Researcher: The target is a YbaB/EbfC family DNA-binding protein from Mycobacteriales: MTEPAHFAGAAVSRSGLISVETTETGLPLSISVDPSELGRDPEQLARDIVRLCRQAANRAKLMRRAALTEVGVGEDIMKRLGLPTADAVALQEAAEEDEIGYDPGSWLRTAYE

The starting binder is a nanobody: QVKLEESGGGSVQTGGSLRLTCAASGRTSDIYRMGWFRQAPGKEREFVSGIEWIGGRTGYADSVKGRFTISRDNAKNTVDLQMNSLKPEDTAIYYCAANVFRRVGGRLRLSIYWGQGTQVTVSS

Co-folded model of the target and the binder:
Amino acid sequence: MTEPAHFAGAAVSRSGLISVETTETGLPLSISVDPSELGRDPEQLARDIVRLCRQAANRAKLMRRAALTEVGVGEDIMKRLGLPTADAVALQEAAEEDEIGYDPGSWLRTAYE
Amino acid sequence: QVKLEESGGGSVQTGGSLRLTCAASGRTSDIYRMGWFRQAPGKEREFVSGIEWIGGRTGYADSVKGRFTISRDNAKNTVDLQMNSLKPEDTAIYYCAANVFRRVGGRLRLSIYWGQGTQVTVSS
Repeated sequence: MTEPAHFAGAAVSRSGLISVETTETGLPLSISVDPSELGRDPEQLARDIVRLCRQAANRAKLMRRAALTEVGVGEDIMKRLGLPTADAVALQEAAEEDEIGYDPGSWLRTAYE
Repeated sequence: QVKLEESGGGSVQTGGSLRLTCAASGRTSDIYRMGWFRQAPGKEREFVSGIEWIGGRTGYADSVKGRFTISRDNAKNTVDLQMNSLKPEDTAIYYCAANVFRRVGGRLRLSIYWGQGTQVTVSS
């Protein structure tokens, strides 16, 4: 079975005001920044975007892992391909952020167009 | 569109357990995370628990930590909330929620979808 040419992953900031989509290697496919973020320190905004791109890339890799698991690829091959486990991604994200999903406002800050 | 359907609500005595299930249908491939909110009479809807769809990262409100466990089954497109050691203050309508990526005008945004809610009543 041929896997898709690219898996894309996505991540959002805790506030919900920054969204990114990347390839498995972290190549940005889209970056959306709410105008309210543009008044921030540019260096901090840039660091947040870099962090989100890393998170998006890891999530894309988890999608590839899931696809390979479905067709019976074993853990040894997954490791050689550099595909992180869900636990490893969760641990990495926890180290980069204080909380997961605890800002109720982030669930509700959506774009309606 | 994503549709969410809750099940498993009901009445139990203090100290009891219930398991809620939320089934997602429709365009589920763009789900970023799913979770549970609850609303007691006269109060605002509050976050209970959430789970990220791809990485499985979970979160809990302080009031339910250690008593509630959220889990997901991506093959079935379901999220479960195991509620143990229930207290009268857990009485509420429990709503399944999903954050789903949508592309609007070239921008990638999260939208929220809600289930209709399922009543949980914990009697003393």

How does it sit?

Modeller: All structures and binding changes here come from a prediction model's assessment of each variant's interface, and none is measured. Numbering is sequential along each chain, without an antibody scheme.

The binder's Arg33 in CDR1, framework Phe37 and Phe47, and several CDR3 residues gather around target Trp107. Binder Tyr32, Glu52 and Ile54 meet Arg59 on a target helix, while CDR3 also reaches the target strands bearing Val12 and Glu21. Each trial modifies the best design so far, the template.

Researcher: What happens with R33V, G35V and R109Q?

Modeller: Binder Arg33 hydrogen-bonds to target Ser106 and lies against Trp107. Binder Gly35 grazes that tryptophan, and binder Arg109 touches target Ala111. Predicted affinity decreases, and the variant cannot be placed reliably. Lost hydrogen bonding or crowding near the tryptophan could contribute.

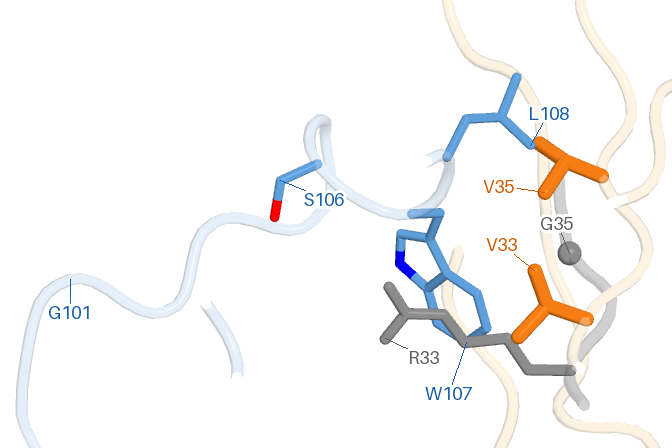
R33V and G35V near target Ser106 and Trp107, with old side chains gray, new ones orange and target residues blue. In every panel, a dashed line is a polar contact in that particular model; the discussion ignores those that don't recur across predictions.

Researcher: And G35L, R57K and V104H?

Modeller: Binder Gly35 and Val104 only brush target Trp107 and Glu113, respectively, while Arg57 in CDR2 forms salt bridges with target Glu93 and Glu97. Computed binding goes down, with no dependable pose. Again a larger residue replaces the glycine, but its effect is not isolated.

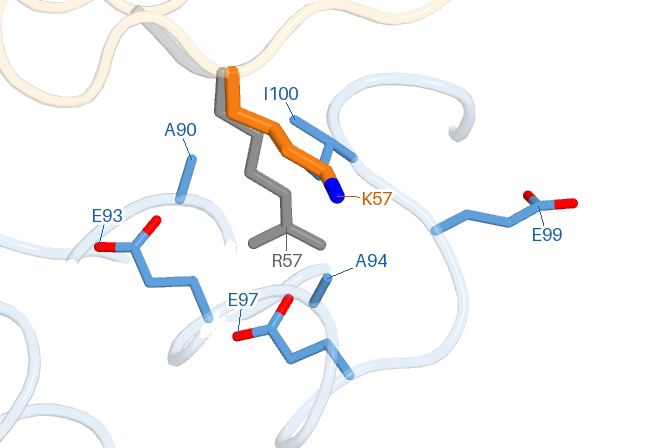
R57K, laid onto the template's pose, near target Glu93 and Glu97.

Researcher: What about T58K alone?

Modeller: Binder Thr58, in CDR2, has no steady target contact. Predicted affinity is essentially unchanged, so the template stays. Lysine finds no partner either, which probably explains the tolerance, although binder Leu110 gains contact with target Thr110.

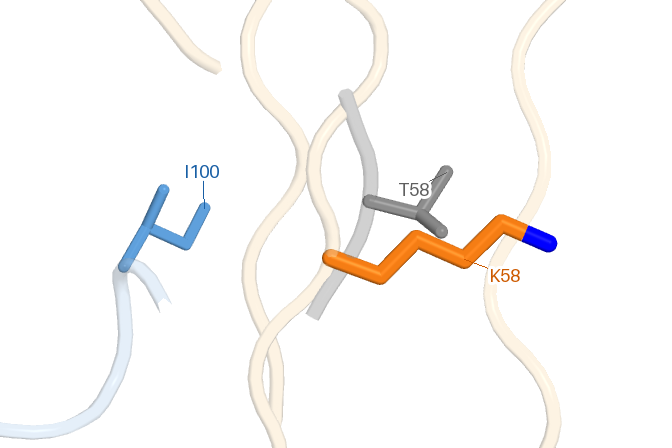
T58K with target Ile100.

Researcher: How do F101Y and L108M fare in CDR3?

Modeller: Binder Phe101 rests on target Ala10 and Val12, and binder Leu108 on target Glu21. The pair is expected to hurt. The resulting pose is too uncertain to show which replacement suits these strands poorly.

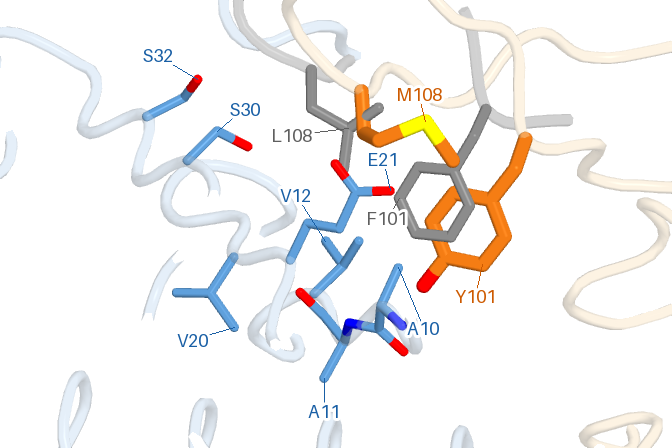
F101Y and L108M near target Ala10, Val12 and Glu21.

Researcher: What do R33E, G55S and F101R do?

Modeller: Binder Arg33 engages target Ser106 and Trp107, binder Gly55 skims target Ala90, and binder Phe101 covers target Ala10 and Val12. Predicted affinity is lower, and no reliable placement emerges. Arginine may suit that nonpolar patch badly, though the other replacements could also matter.

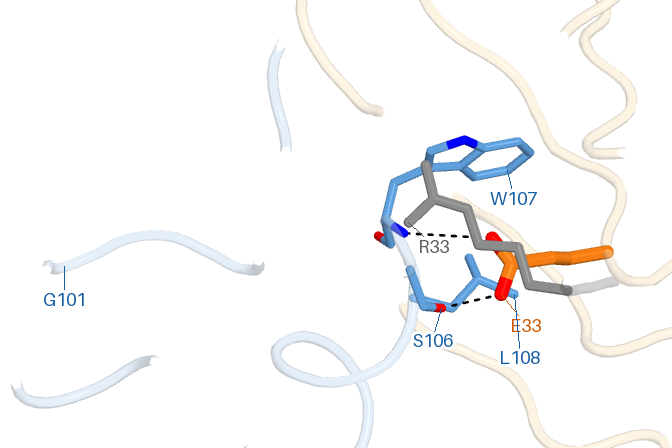
R33E beside target Ser106, Trp107 and Leu108.

Researcher: And R33E with I54N and N99M?

Modeller: Binder Arg33 and Asn99 both touch target Trp107, the asparagine hydrogen-bonding to its backbone, while binder Ile54 leans on target Arg59. This set is predicted to be damaging. Its contacts are uncertain, but methionine's inability to donate a side-chain hydrogen bond may play a part.

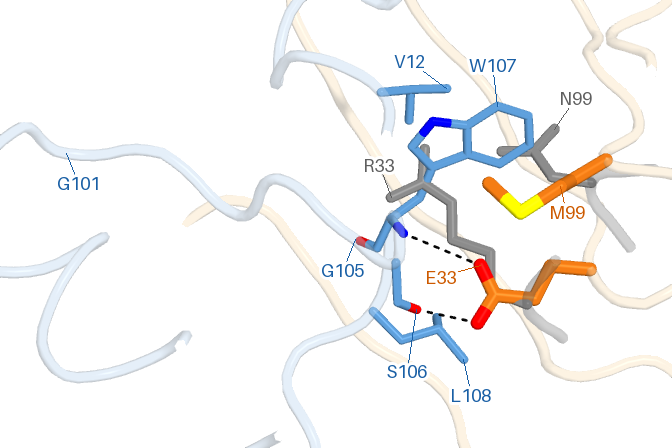
R33E and N99M near target Val12, Ser106 and Trp107.

Researcher: What does S111F do?

Modeller: Binder Ser111, in CDR3, hardly reaches target Thr110. Predicted affinity increases, and this variant becomes the template. Phenylalanine lies against target Tyr112 and Glu113, and the pose shifts, bringing binder Tyr32 onto target Ala11 and taking binder Phe37 off target Trp107. The ring probably offers the target's tail a surface that serine is too small to provide.

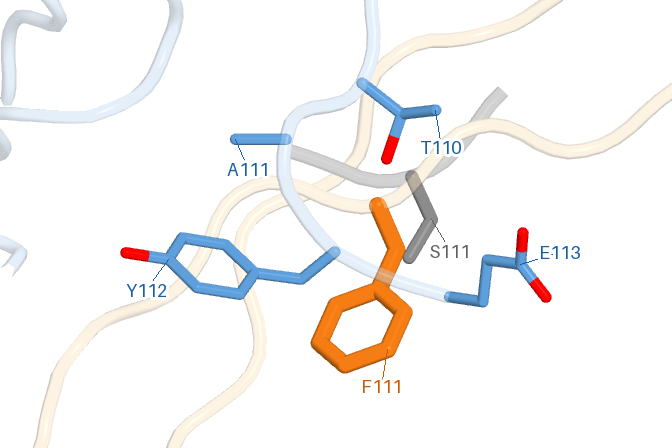
S111F with target Thr110, Tyr112 and Glu113.

Researcher: What about Y32Q in CDR1?

Modeller: Binder Tyr32 contacts target Ala11, Val12 and Arg59, and hydrogen-bonds to that arginine. Computed binding goes down sharply, leaving no trustworthy pose. Glutamine can hydrogen-bond too, so this lone replacement suggests that the ring's fit between strand and helix matters.

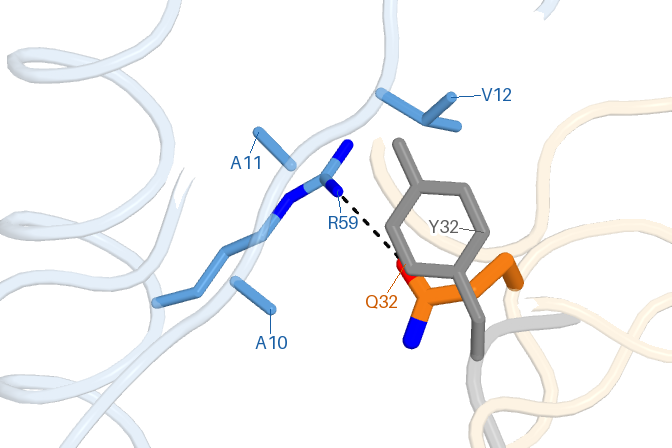
Y32Q near target Ala11, Val12 and Arg59.

Researcher: And the methionines G59M, L110M and I112M?

Modeller: Binder Gly59 grazes target Tyr102 and Trp107. Binder Leu110 meets target Val12 and Thr110, and binder Ile112 meets target Leu108 and Thr110. Predicted affinity decreases. The methionines touch target Tyr102, Val12 and Trp107, respectively, and the backbone hydrogen bond from binder position 110 disappears. CDR3 may hold the tail less well.

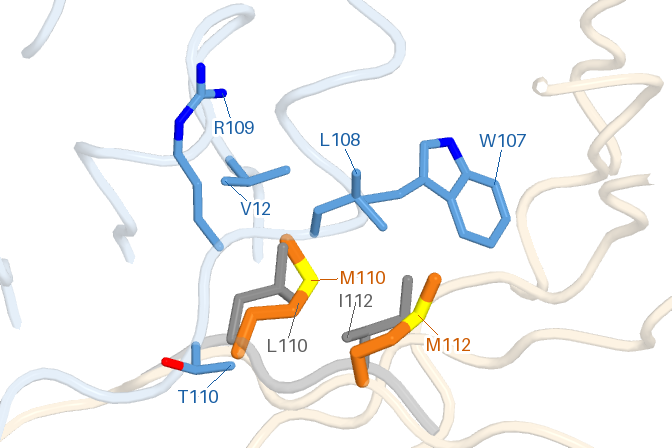
L110M and I112M near target Val12, Trp107 and Thr110.

Researcher: What comes of Y32R, E52V and G55L?

Modeller: Binder Tyr32 and Glu52 both engage target Arg59, the glutamate through a salt bridge, while binder Gly55 lightly touches target Leu62 and Ala86. Predicted affinity is far lower, with no credible pose. Removing an acid and adding a positive charge beside the target arginine plausibly creates repulsion.

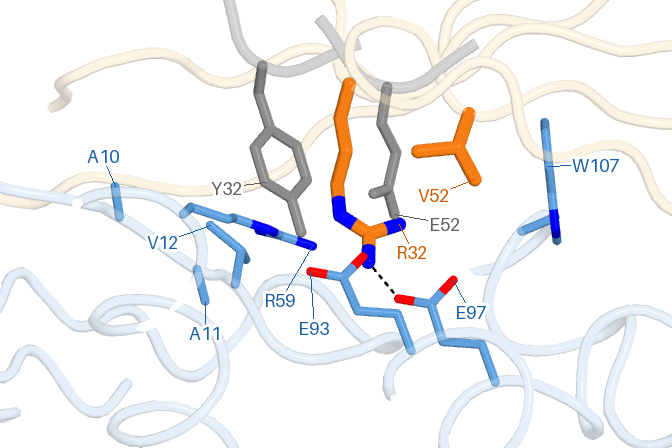
Y32R and E52V near target Val12, Arg59 and Glu93.

Researcher: How about R33E, G55T and T58K?

Modeller: In this template, binder Arg33 hydrogen-bonds to the backbone of target Trp107 but sits near the like charge of target Arg59. Binder Gly55 skims target Leu62 and Ala86, and binder Thr58 skims the tryptophan. Computed binding goes up, and all three replacements carry forward.

Binder Glu33 touches target Leu108 and forms a salt bridge with target Arg109, also hydrogen-bonding to its backbone. Binder Tyr32 and Glu52 engage that arginine too, and binder Thr55 meets target Arg59, while the lysine stays peripheral. Better charge matching is a likely contributor. However, R33E also appears in two unfavorable sets, so its value may depend on its companions or the shifted pose.

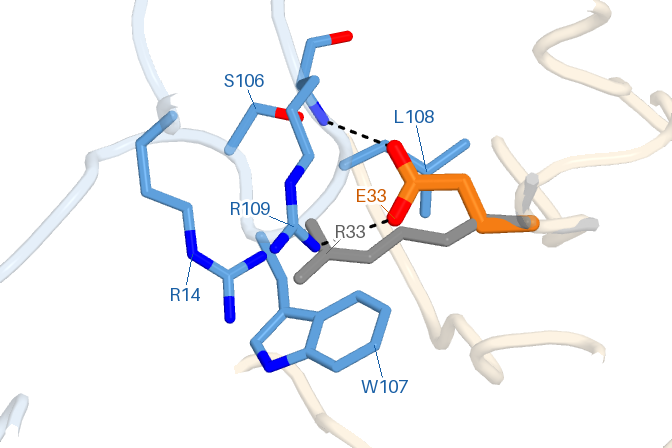
R33E with target Trp107, Leu108 and Arg109.

Researcher: What happens with N99T, L108F and I112F?

Modeller: Binder Asn99 now hydrogen-bonds to the backbone of target Arg109. The backbone of binder Leu108 bonds to target Ser19 and Ser32, and that of binder Ile112 to target Tyr112. The set is expected to hurt badly. Those hydrogen bonds vanish, although binder Phe108 still touches target Glu21, and binder Thr99 and Phe112 reach target Leu108. The added bulk apparently cannot make up for the lost bonding.

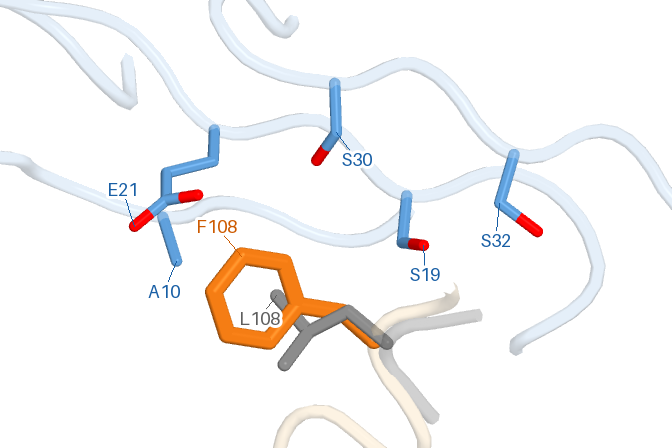
L108F near target Ser19, Glu21 and Ser32.

Researcher: And I54L with F101L?

Modeller: Binder Ile54 rests on target Arg59 and Leu62, and binder Phe101 on target Ala10 and Val12. The pair is predicted to be advantageous and enters the template. Binder Leu54 contacts target Arg59 and Met63, and binder Thr55 moves onto target Val89 and Ala90. Binder Leu101 only brushes the strand, and binder Tyr32 loses its hydrogen bond to target Arg59. A better fit against the helices may outweigh these losses, though neither replacement is tested alone.

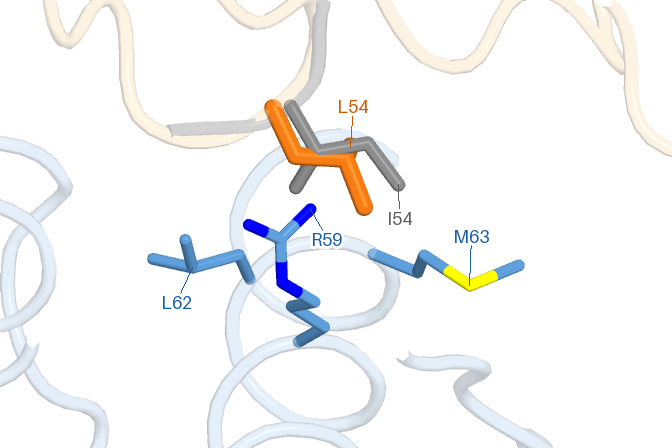
I54L with target Arg59, Leu62 and Met63.

Researcher: What does R57H do?

Modeller: Binder Arg57 lies along target Ala90 and Ala94 and pairs with target Glu97, but is also near target Arg14. Histidine is predicted to be tolerated, with about the same affinity, so the template keeps arginine. Only the contact with target Ala90 remains. Losing an attraction and a repulsion together may roughly cancel.

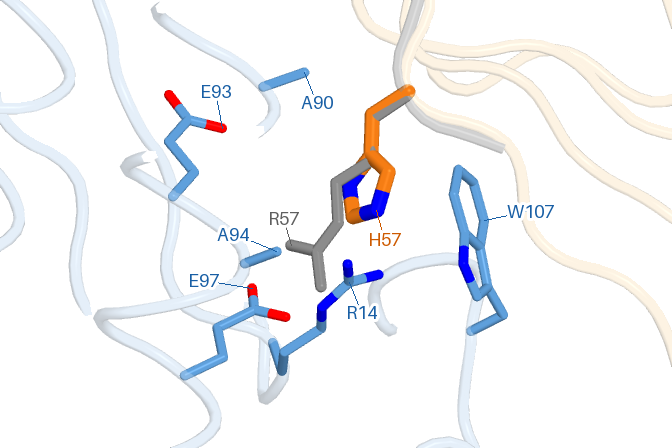
R57H near target Arg14, Ala90 and Glu97.

Researcher: And L54E?

Modeller: Binder Leu54 sits against target Arg59 and Met63. Predicted affinity decreases steeply. Glutamate makes only glancing contacts and no salt bridge, and binder Tyr32 and Glu33 lose contacts with target Arg109. Despite the nearby positive charge, this spot seems to need a nonpolar side chain.

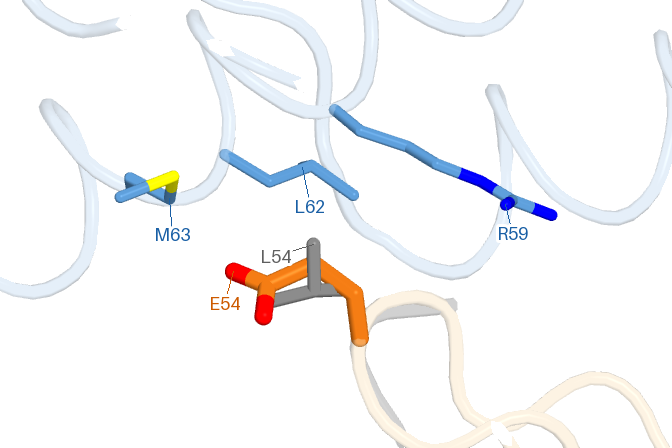
L54E beside target Arg59, Leu62 and Met63.

Researcher: How do Y32M and R107T fare?

Modeller: Binder Tyr32 now touches target Ala11, Val12, Arg59 and Arg109, and hydrogen-bonds to the valine's backbone. Binder Arg107, in CDR3, rests on target Ser32. Computed binding goes down substantially. Both new residues make only faint contact, and binder Glu33 loses its salt bridge. This fits a need for the tyrosine, although R107T may contribute.

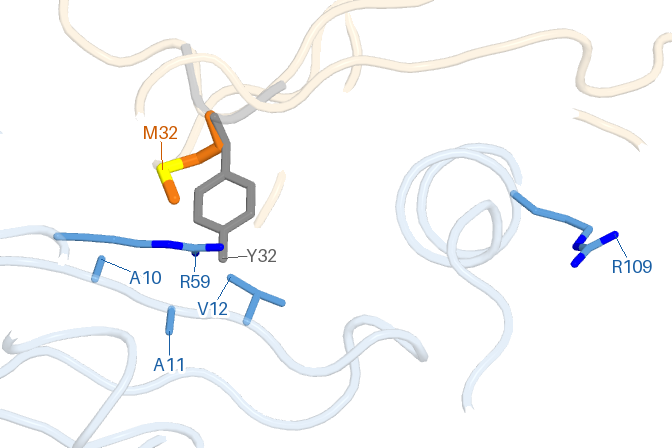
Y32M near target Val12, Arg59 and Arg109.

Researcher: What about Y32R, E33Q and F111N?

Modeller: Binder Tyr32 and Glu33 both hold target Arg109, while binder Phe111 lies on target Tyr112. Predicted affinity is much lower. The pose shifts, with binder Arg32 bonding to the backbone of target Ala10 but sitting near the like charge of target Arg59. Binder Gln33 touches target Trp107, binder Asn111 has no steady partner, and binder Glu52 loses its salt bridges to target Arg59 and Arg109. Poorer charge matching and lost aromatic packing probably combine.

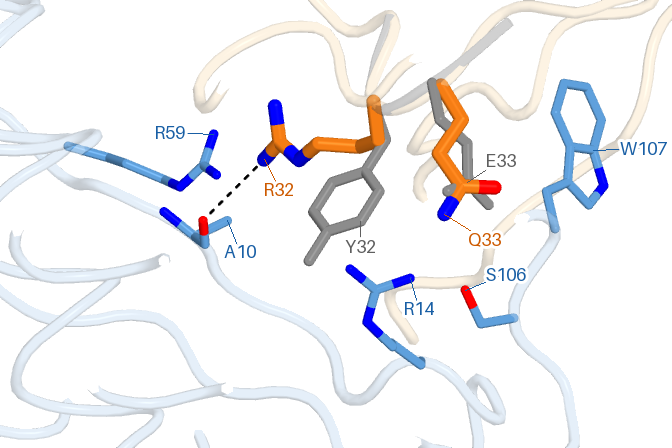
Y32R and E33Q near target Ala10, Arg59 and Trp107, with the old binder laid onto the new pose.

Researcher: Which design is best overall?

Modeller: The one carrying R33E, I54L, G55T, T58K, F101L and S111F. Its predicted affinity is far higher than the starting design's, and its interface is modelled with confidence: QVKLEESGGGSVQTGGSLRLTCAASGRTSDIYEMGWFRQAPGKEREFVSGIEWLTGRKGYADSVKGRFTISRDNAKNTVDLQMNSLKPEDTAIYYCAANVLRRVGGRLRLFIYWGQGTQVTVSS

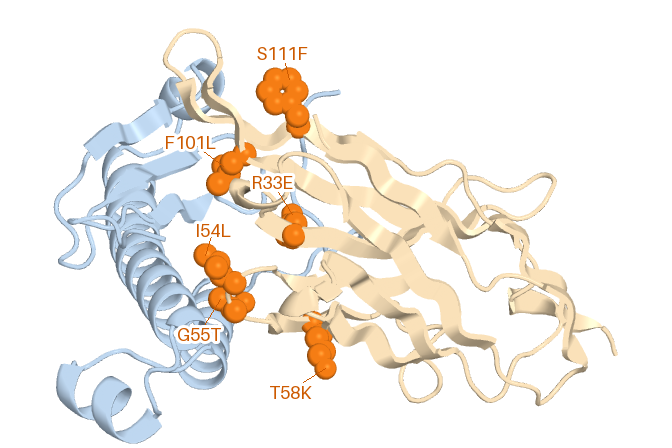
The whole final complex, target pale blue and binder pale orange, with side chains that differ from the start as orange spheres.

Researcher: What does this target want from a binder?

Modeller: The predictions favor tyrosine at binder position 32, lying among target Val12, Arg59 and Arg109. In the final pose they favor acids at binder positions 33 and 52, both pairing with target Arg109 and the latter also with Arg14 and Arg59. Binder position 54 suits a nonpolar side chain against the helix, and position 111 an aromatic ring against target Tyr112. Hydrogen bonds from binder Asn99 and the CDR3 backbone appear to secure the target's tail and strands. Binder positions 57 and 58 look more forgiving.

The predictions argue against replacing binder Tyr32 or putting an acid at position 54. More tentatively, since these replacements come in groups, they disfavor enlarging binder Gly35, adding positive charge beside target Arg59, and placing bulky rings at binder positions 108 and 112.